Interviewer: The surface in question is a helix near the C-terminus of succinate dehydrogenase assembly factor 2 from Roseobacteraceae, along with the loop that follows it. The binder covering it is a nanobody, and both chains are numbered sequentially.

The target: MTNVSDNEARLKRARMRSMRRGIKEMDLILVAYCEARLTTMDPATLTQYESLLNENDQDLYQWVSGQAEAPETLQTMVADIRSVALLATGGVGLRG

The starting nanobody: QVQLQESGGGLVQAGGSLRLSCAASGSTSSILATGWYRQAPGKEREFVAGITSLGATKYADSVKGRFTISRDNDTVYLQMNSLKPEDTAVYYCAALTTEYRGPELEFNYWGQGTQVTVSS

Predicted starting complex, target first:
Amino acid sequence: MTNVSDNEARLKRARMRSMRRGIKEMDLILVAYCEARLTTMDPATLTQYESLLNENDQDLYQWVSGQAEAPETLQTMVADIRSVALLATGGVGLRG
Amino acid sequence: QVQLQESGGGLVQAGGSLRLSCAASGSTSSILATGWYRQAPGKEREFVAGITSLGATKYADSVKGRFTISRDNDTVYLQMNSLKPEDTAVYYCAALTTEYRGPELEFNYWGQGTQVTVSS
């Protein structure tokens, strides 16, 4: 049986993967999202987040900025990430 | 596509309370986030509070603990308690929608504003 320490390990890994991206903007976006959501994710949502973290940073950034549509399976989560990122910047935008 | 109408502003004594409303109409299912901004004369517009369609909130440090943002369907409320004269400003509602396309995230719809005046 999986114990509580396995869930804690998943959360720690997801947090580390969120803050260590190949693009600085994605670091900032995903750190803000983790602060807003990670500890309250149910297991299905966490599995979906782990899937999103497997995507490359260029694709993620295009989706979050609205420059391209996310895959259907990720569209709801990407929309949530976009809204949290906007609030984290106070609506000024990530660059500039 | 989306129209925003603020209400609830007015004159109040320091220490008092006001509740602002932002009623959205049009393609409201496309709204991802709603925020409140304020601008005092001669100052830059500043973020006050925001709420996402799924319920995450954010507050400026200057209002944390005194203001509460909430949402009921297509209306977003800003409850303002323990008001201070420095809270005097025009308050604007803004929305981010799914149709926004740009290299930077920005609110793409804005209301006309409602005046809040806090007297000493």

How do they meet?

Designer: The target helix presents nonpolar Ala79, Ala85, Leu86 and Leu87 among polar Asp80, Arg82 and Ser83. The binder lays its CDR loops over these, while its framework residues Tyr37 and Phe47 meet target Gly90. All structures and outcomes here are computed, with binding judged from predicted interfaces rather than measured.

Interviewer: The first step is T98I/G102L/F107W, all in CDR3. How does it fare?

Designer: It is predicted to bind worse than the start. Binder Thr98 only grazes target Arg82, Gly102 brushes target Ser65 and Gln67, and Phe107 rests on target Leu86. With all three enlarged, no reliable pose emerges. Losing glycine may restrict the loop, but the swaps cannot be judged separately.

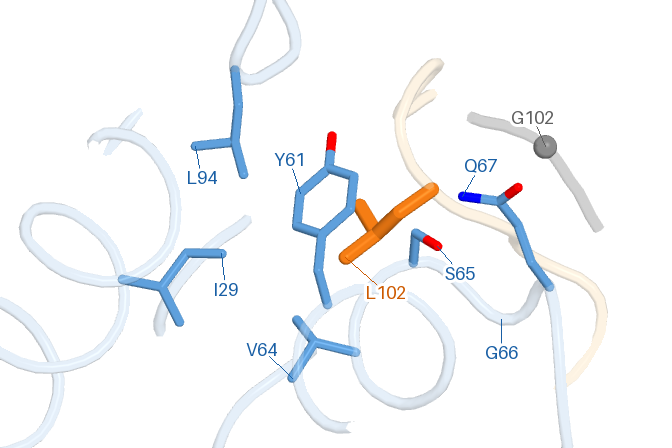
G102L laid onto the earlier pose near target Val64, Ser65 and Gln67, with the old side chain gray, the new one orange and target residues blue. Each close-up shows one of several predicted models, with close polar atoms joined by dashes; some don't hold up in repeat predictions, and the text doesn't count them.

Interviewer: What about T52Y/E104W/E106I?

Designer: That ranks far lower, and its placement is uncertain. In CDR2, Thr52 sits against target Ser83 and Leu87, where a tyrosine ring may not fit. CDR3 also trades two acids for greasy side chains, including Glu104, which lies against target Arg95 and may benefit from its opposite charge.

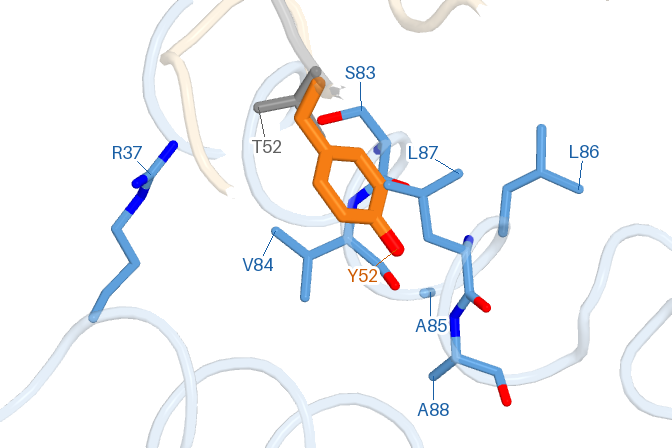
T52Y superimposed on the earlier pose, with target Ser83, Val84 and Leu87.

Interviewer: And L54A/R101D/G102S/L105I?

Designer: Predicted binding is much weaker, with no dependable pose. Binder Arg101 is near target Arg82, so an acid there looks sensible. But the step also trims Leu54, which touches target Asp80, and reshapes Leu105, which covers target Arg82, Ala85 and Leu86. Lost packing could outweigh any relief from repulsion.

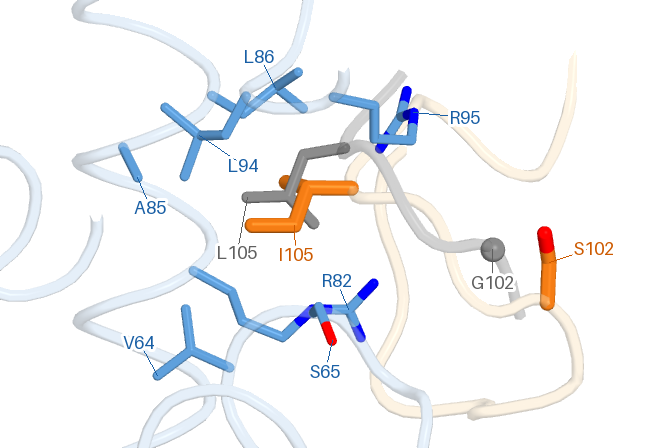
L105I and G102S beside target Ser65, Arg82, Ala85 and Leu86.

Interviewer: How does T52L/T98Y/E104T compare?

Designer: It ranks below the start, which remains the running best. Leucine adds bulk where Thr52 meets the target helix, tyrosine enlarges a position that hardly reaches target Arg82, and threonine removes the acid beside target Arg95. The model cannot place this variant with confidence, so the cause stays open.

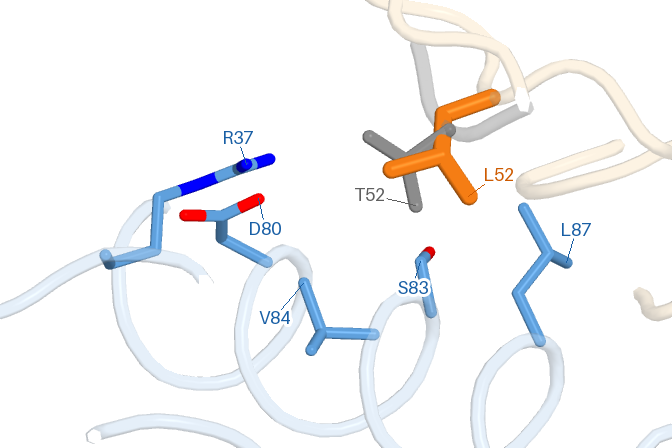
T52L with target Ser83, Val84 and Leu87.

Interviewer: Next is L32D/G50L/R101W/F107V, spanning all three CDRs.

Designer: These swaps are predicted to impair binding, and the pose is unresolved. Binder Leu32 leans on target Ala79, a nonpolar partner that offers aspartate little. Valine may also cover target Leu86 less well than Phe107 does, while positions 50 and 101 both gain bulk.

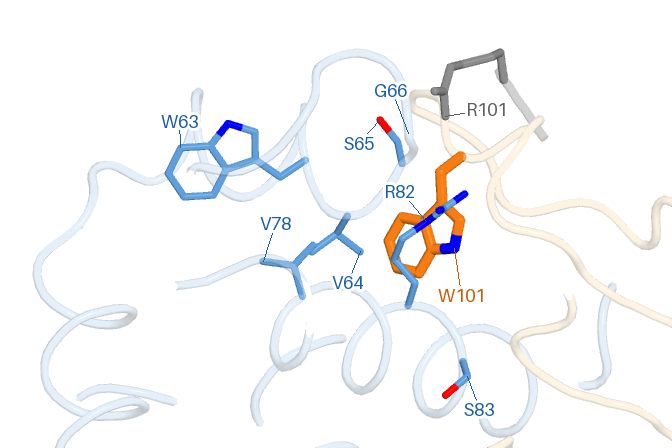
R101W overlaid on the earlier pose near target Ser65, Gly66 and Arg82.

Interviewer: What does T52R do alone?

Designer: It is predicted to bind far worse, with no convincing pose. Here the loss belongs to a single swap. Threonine fits compactly against target Ser83 and Leu87, and I infer that a long, charged arginine is hard to accommodate there.

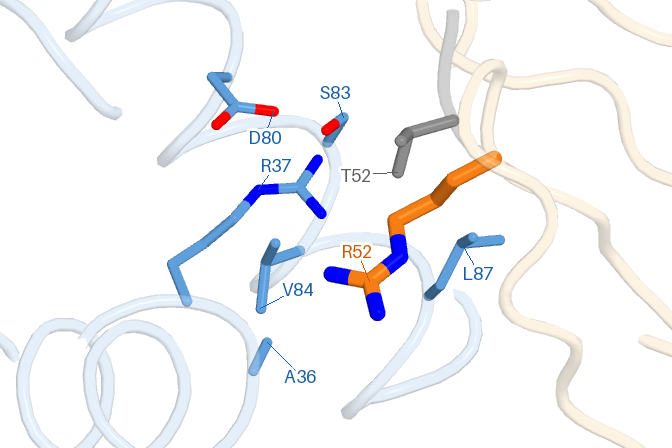
T52R among target Asp80, Ser83, Val84 and Leu87.

Interviewer: And G50P/T52S/L54F, all within CDR2?

Designer: The variant ranks much lower and has no settled placement. Serine drops a methyl group beside target Ser83 and Leu87, and phenylalanine brings a ring to the contact with target Asp80. Proline replaces a glycine that just brushes target Leu87 and could distort the backbone, so this is no clean test of a smaller residue 52.

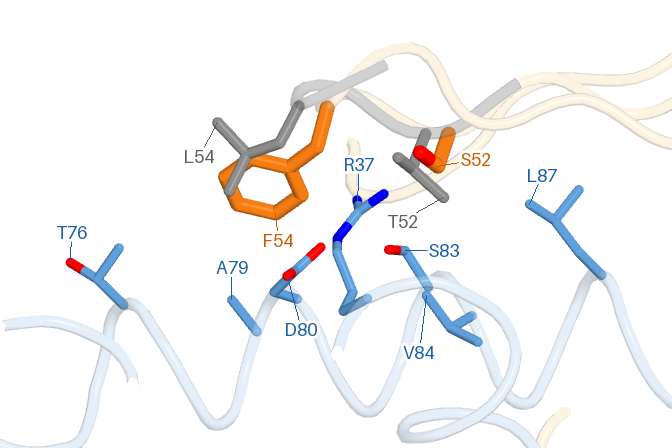
T52S and L54F alongside target Asp80, Ser83 and Leu87.

Interviewer: What happens with L105P?

Designer: The nanobody is predicted to bind more weakly. Its Leu105 lies across target Arg82, Ala85 and Leu86. Proline has less reach and constrains the CDR3 backbone, and either effect might explain why no firm pose appears.

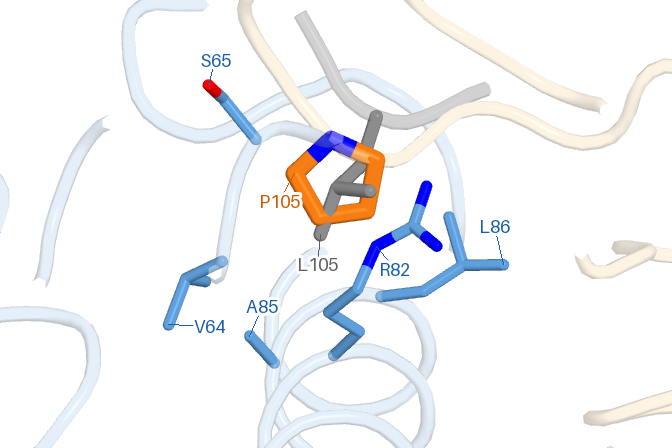
L105P facing target Arg82, Ala85 and Leu86.

Interviewer: Then comes L54P/L105K/F107Y.

Designer: It is predicted to impair binding severely, leaving the pose in doubt. Lysine puts a positive charge where Leu105 meets target Arg82 and a nonpolar patch, plausibly a poor match for both. Proline also replaces the leucine against target Asp80, and tyrosine adds a hydroxyl to the ring on target Leu86.

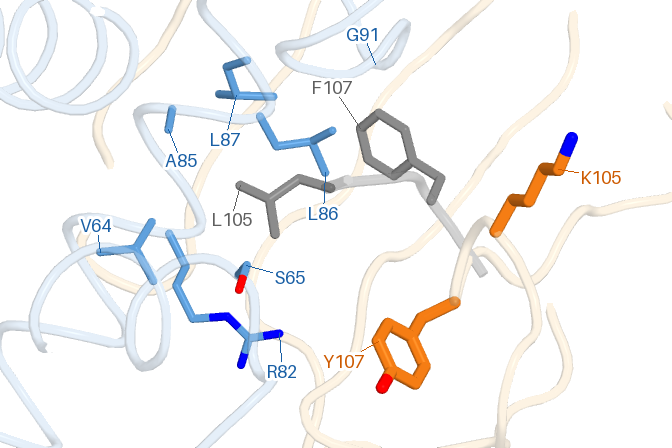
L105K and F107Y mapped onto the earlier pose, with target Arg82, Ala85 and Leu86.

Interviewer: How about L54I/A56M/P103K/E104R?

Designer: This is predicted to bind better and becomes the running best. Where binder Leu54 meets target Asp80, Ile54 also reaches Arg37 and Val84. Ala56 scarcely touches the target, whereas Met56 settles on its Ala36, Val84 and Leu87. In CDR3, Lys103 only skims target Ser65, and Arg104 contacts target Val92 but brings a like charge near Arg95. The broader nonpolar packing in CDR2 seems the likeliest benefit, though no swap is isolated.

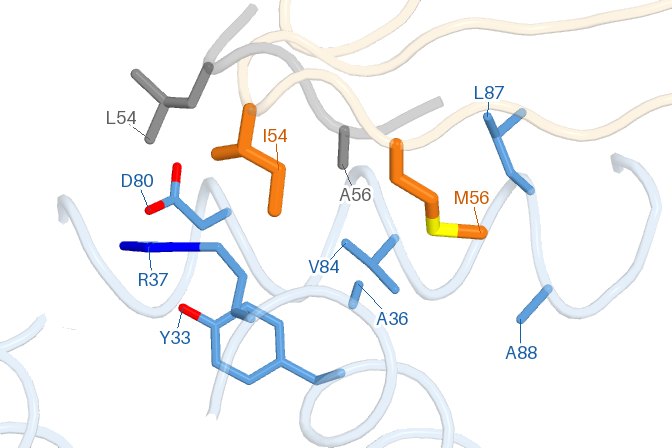
L54I and A56M with target Ala36, Arg37, Asp80, Val84 and Leu87.

Interviewer: On that background, what does S53H do?

Designer: It ranks higher and is carried forward with the previous four swaps. Binder Ser53, in CDR2, makes only glancing contact with target Asp80. His53 both packs against that aspartate and hydrogen-bonds to it. The longer side chain probably helps by bringing a donor within reach of the acid.

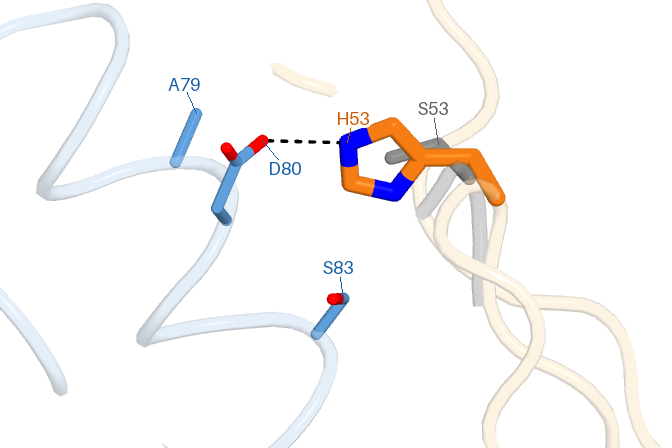
S53H next to target Ala79, Asp80 and Ser83.

Interviewer: And G50R/T52V/M56Y/L96G?

Designer: Against the new running best, it is predicted to bind much worse, without a trustworthy pose. Glycine removes the Leu96 side chain from target Leu86, arginine may crowd the space near target Leu87, and tyrosine replaces flexible Met56 on target Val84. Valine is close to Thr52 in shape, but its effect is hidden among the others.

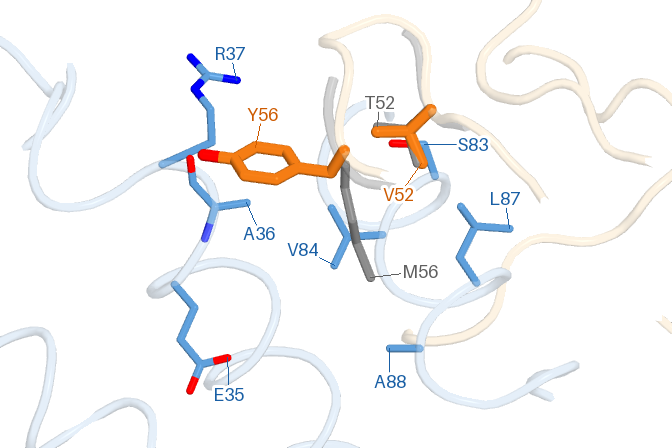
M56Y and T52V laid onto the earlier pose near target Ser83, Val84 and Leu87.

Interviewer: Where does T52L/L96A/R101Q/F107T land?

Designer: It ranks far lower, with no clear placement. Binder Leu96 and Phe107 both cover target Leu86, and shrinking them together probably exposes it. Glutamine removes the like charge near target Arg82, but any benefit is masked, and residue 52 again grows against the helix.

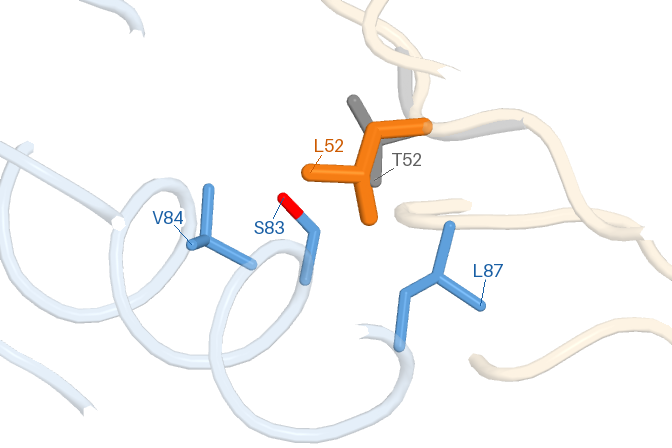
T52L set onto the earlier pose, with target Ser83, Val84 and Leu87.

Interviewer: What about L105F by itself?

Designer: It is predicted to bind far more weakly. Binder Leu105 now touches target Ser65, Arg82, Ala85 and Leu86. Phenylalanine gives up Arg82, keeps the rest and extends to target Ile29, Tyr61 and Val64, while binder Met56 picks up target Ala36. That looks like reasonable packing, and the contacts do not explain the drop.

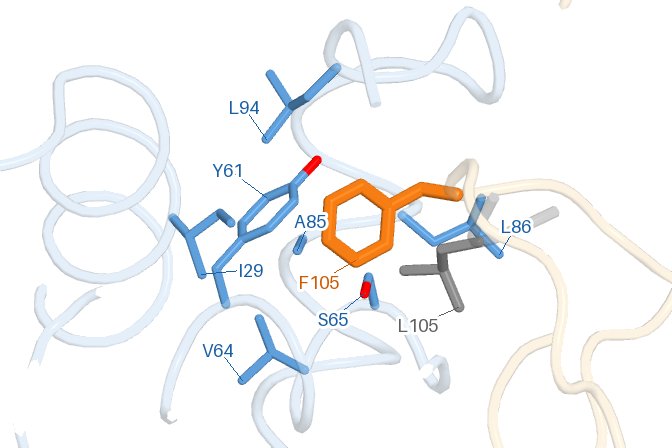
L105F amid target Ile29, Tyr61, Val64, Ser65, Ala85 and Leu86.

Interviewer: And G50L/R104E/F107V?

Designer: The ranking falls sharply, and the pose is unreliable. Binder Arg104 only grazes target Ser65, Val92 and Gly93, and glutamate simply restores the starting residue. The other swaps add bulk near target Leu87 and remove the ring from target Leu86. That pair also appears in an earlier lower-ranking variant, which makes it suspect.

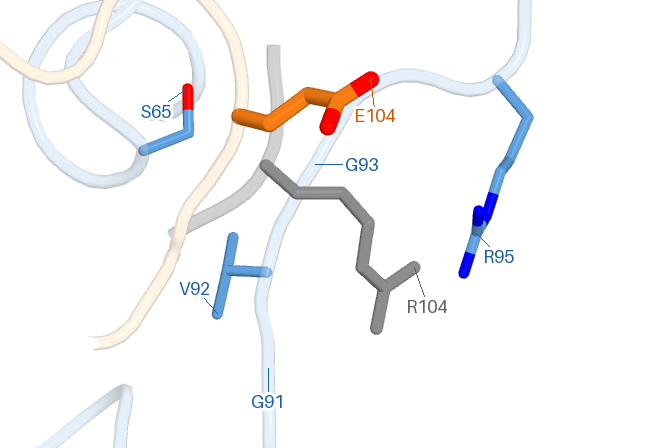
R104E overlaid on the earlier pose beside target Val92, Gly93 and Arg95.

Interviewer: How does I54L/T97V/Y100I/L105I do?

Designer: It is predicted to bind far worse. Binder Leu54 keeps target Asp80 but loses Arg37, and Val97 makes no lasting contact. Ile100 touches target Arg82 without the backbone hydrogen bond that Tyr100 makes. Ile105 holds target Leu86 but trades Ser65, Arg82 and Ala85 for Val64 and Leu94. Binder Arg101 no longer sits near target Arg82, yet the loosened hold on the helix seems to matter more.

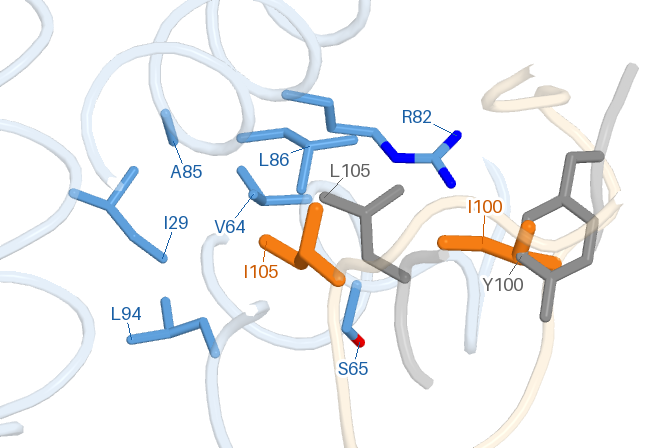
L105I and Y100I with target Val64, Arg82, Leu86 and Leu94.

Interviewer: What of L32W/G50E/I54V/L105P?

Designer: It ranks well below the running best, a large loss with no credible pose. Tryptophan adds bulk against target Ala79, glutamate puts charge near target Leu87, and valine shortens the side chain on target Arg37 and Asp80. Pro105, already unfavorable on the starting design, may contribute too.

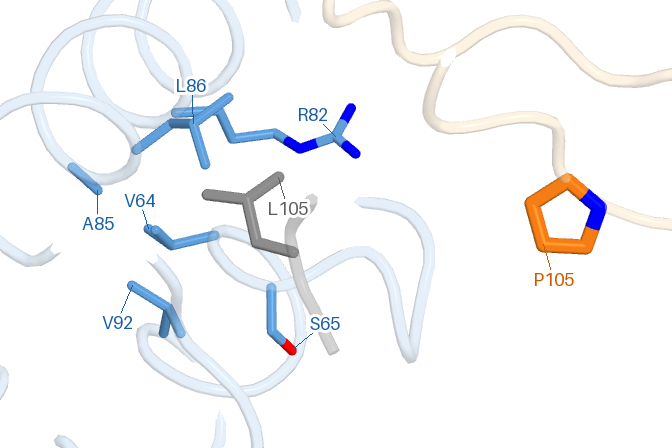
L105P placed onto the earlier pose near target Ser65, Arg82, Ala85 and Leu86.

Interviewer: And T52A/L105F/F107W?

Designer: This is predicted to improve binding, so all three swaps are kept. Binder Ala52 meets target Ser83 and Val84 instead of Ser83 and Leu87, while Trp107 spans target Leu86 and Leu87. Phe105 nestles among target Ile29, Tyr61, Ser65, Ala85, Leu86 and Thr89, with a backbone-to-backbone hydrogen bond to Ser65.

Elsewhere, binder Leu32 gains target Arg82 and Ser83, and Ile54 gains target Tyr33. Binder Leu96 leaves target Leu86, and Arg101 is no longer close to target Arg82. Perhaps the smaller residue 52 lets the nanobody reseat so that both rings fit. Since L105F alone ranks far lower, its effect evidently depends on the accompanying swaps.

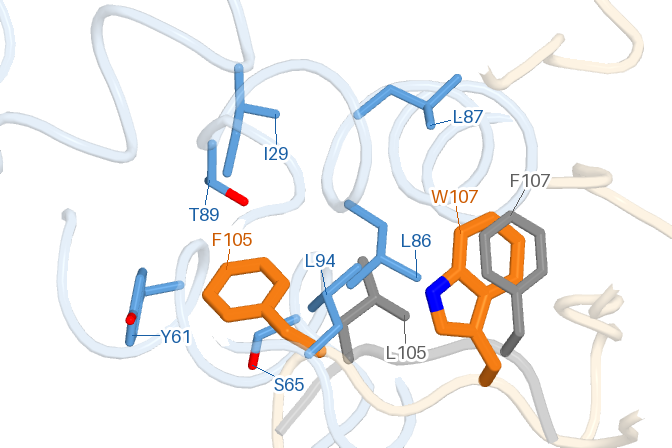
L105F and F107W with target Ile29, Tyr61, Ser65, Leu86, Leu87 and Thr89.

Interviewer: Which design is best overall?

Designer: The one carrying T52A/S53H/L54I/A56M/P103K/E104R/L105F/F107W. It is predicted to bind far better than the start, and its interface is modelled with confidence.

Its sequence: QVQLQESGGGLVQAGGSLRLSCAASGSTSSILATGWYRQAPGKEREFVAGIAHIGMTKYADSVKGRFTISRDNDTVYLQMNSLKPEDTAVYYCAALTTEYRGKRFEWNYWGQGTQVTVSS

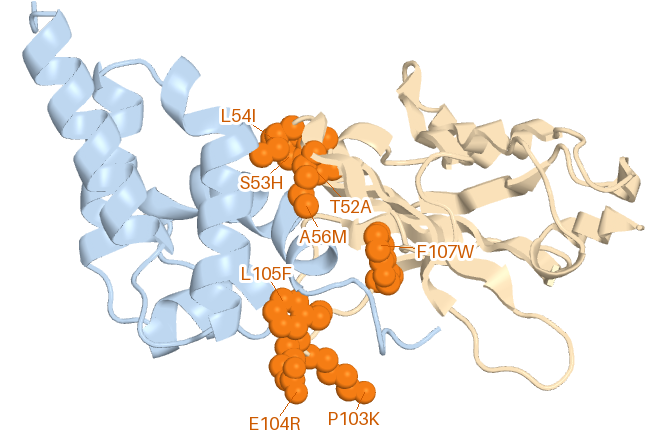
The whole final complex, with the target pale blue, the binder pale orange and side chains that differ from the start as orange spheres.

Interviewer: So what does this target want from a binder?

Designer: The predictions favor close nonpolar cover of its helix, with polar partners for its charged residues. In CDR2, that means a small Ala52 against target Ser83 and Val84, His53 hydrogen-bonding to target Asp80, and hydrophobic Ile54 and Met56 bridging target Val84 and the helix bearing Ala32 to Arg37. Of these swaps, only histidine shows its benefit alone.

In CDR3, they favor aromatic Phe105 and Trp107 around target Leu86, in combination with Ala52, and the backbone of binder residues 97 to 99 hydrogen-bonding to target Arg82. Binder Leu32 supports the helix contact, while framework Tyr37 and Phe47 hold the target loop at Gly91.

They disfavor arginine at binder position 52, proline at 105, and Phe105 without its partners. With less certainty, because those swaps come in groups, they also argue against other bulky residues at 52, replacing Gly50, and shrinking the ring at 107.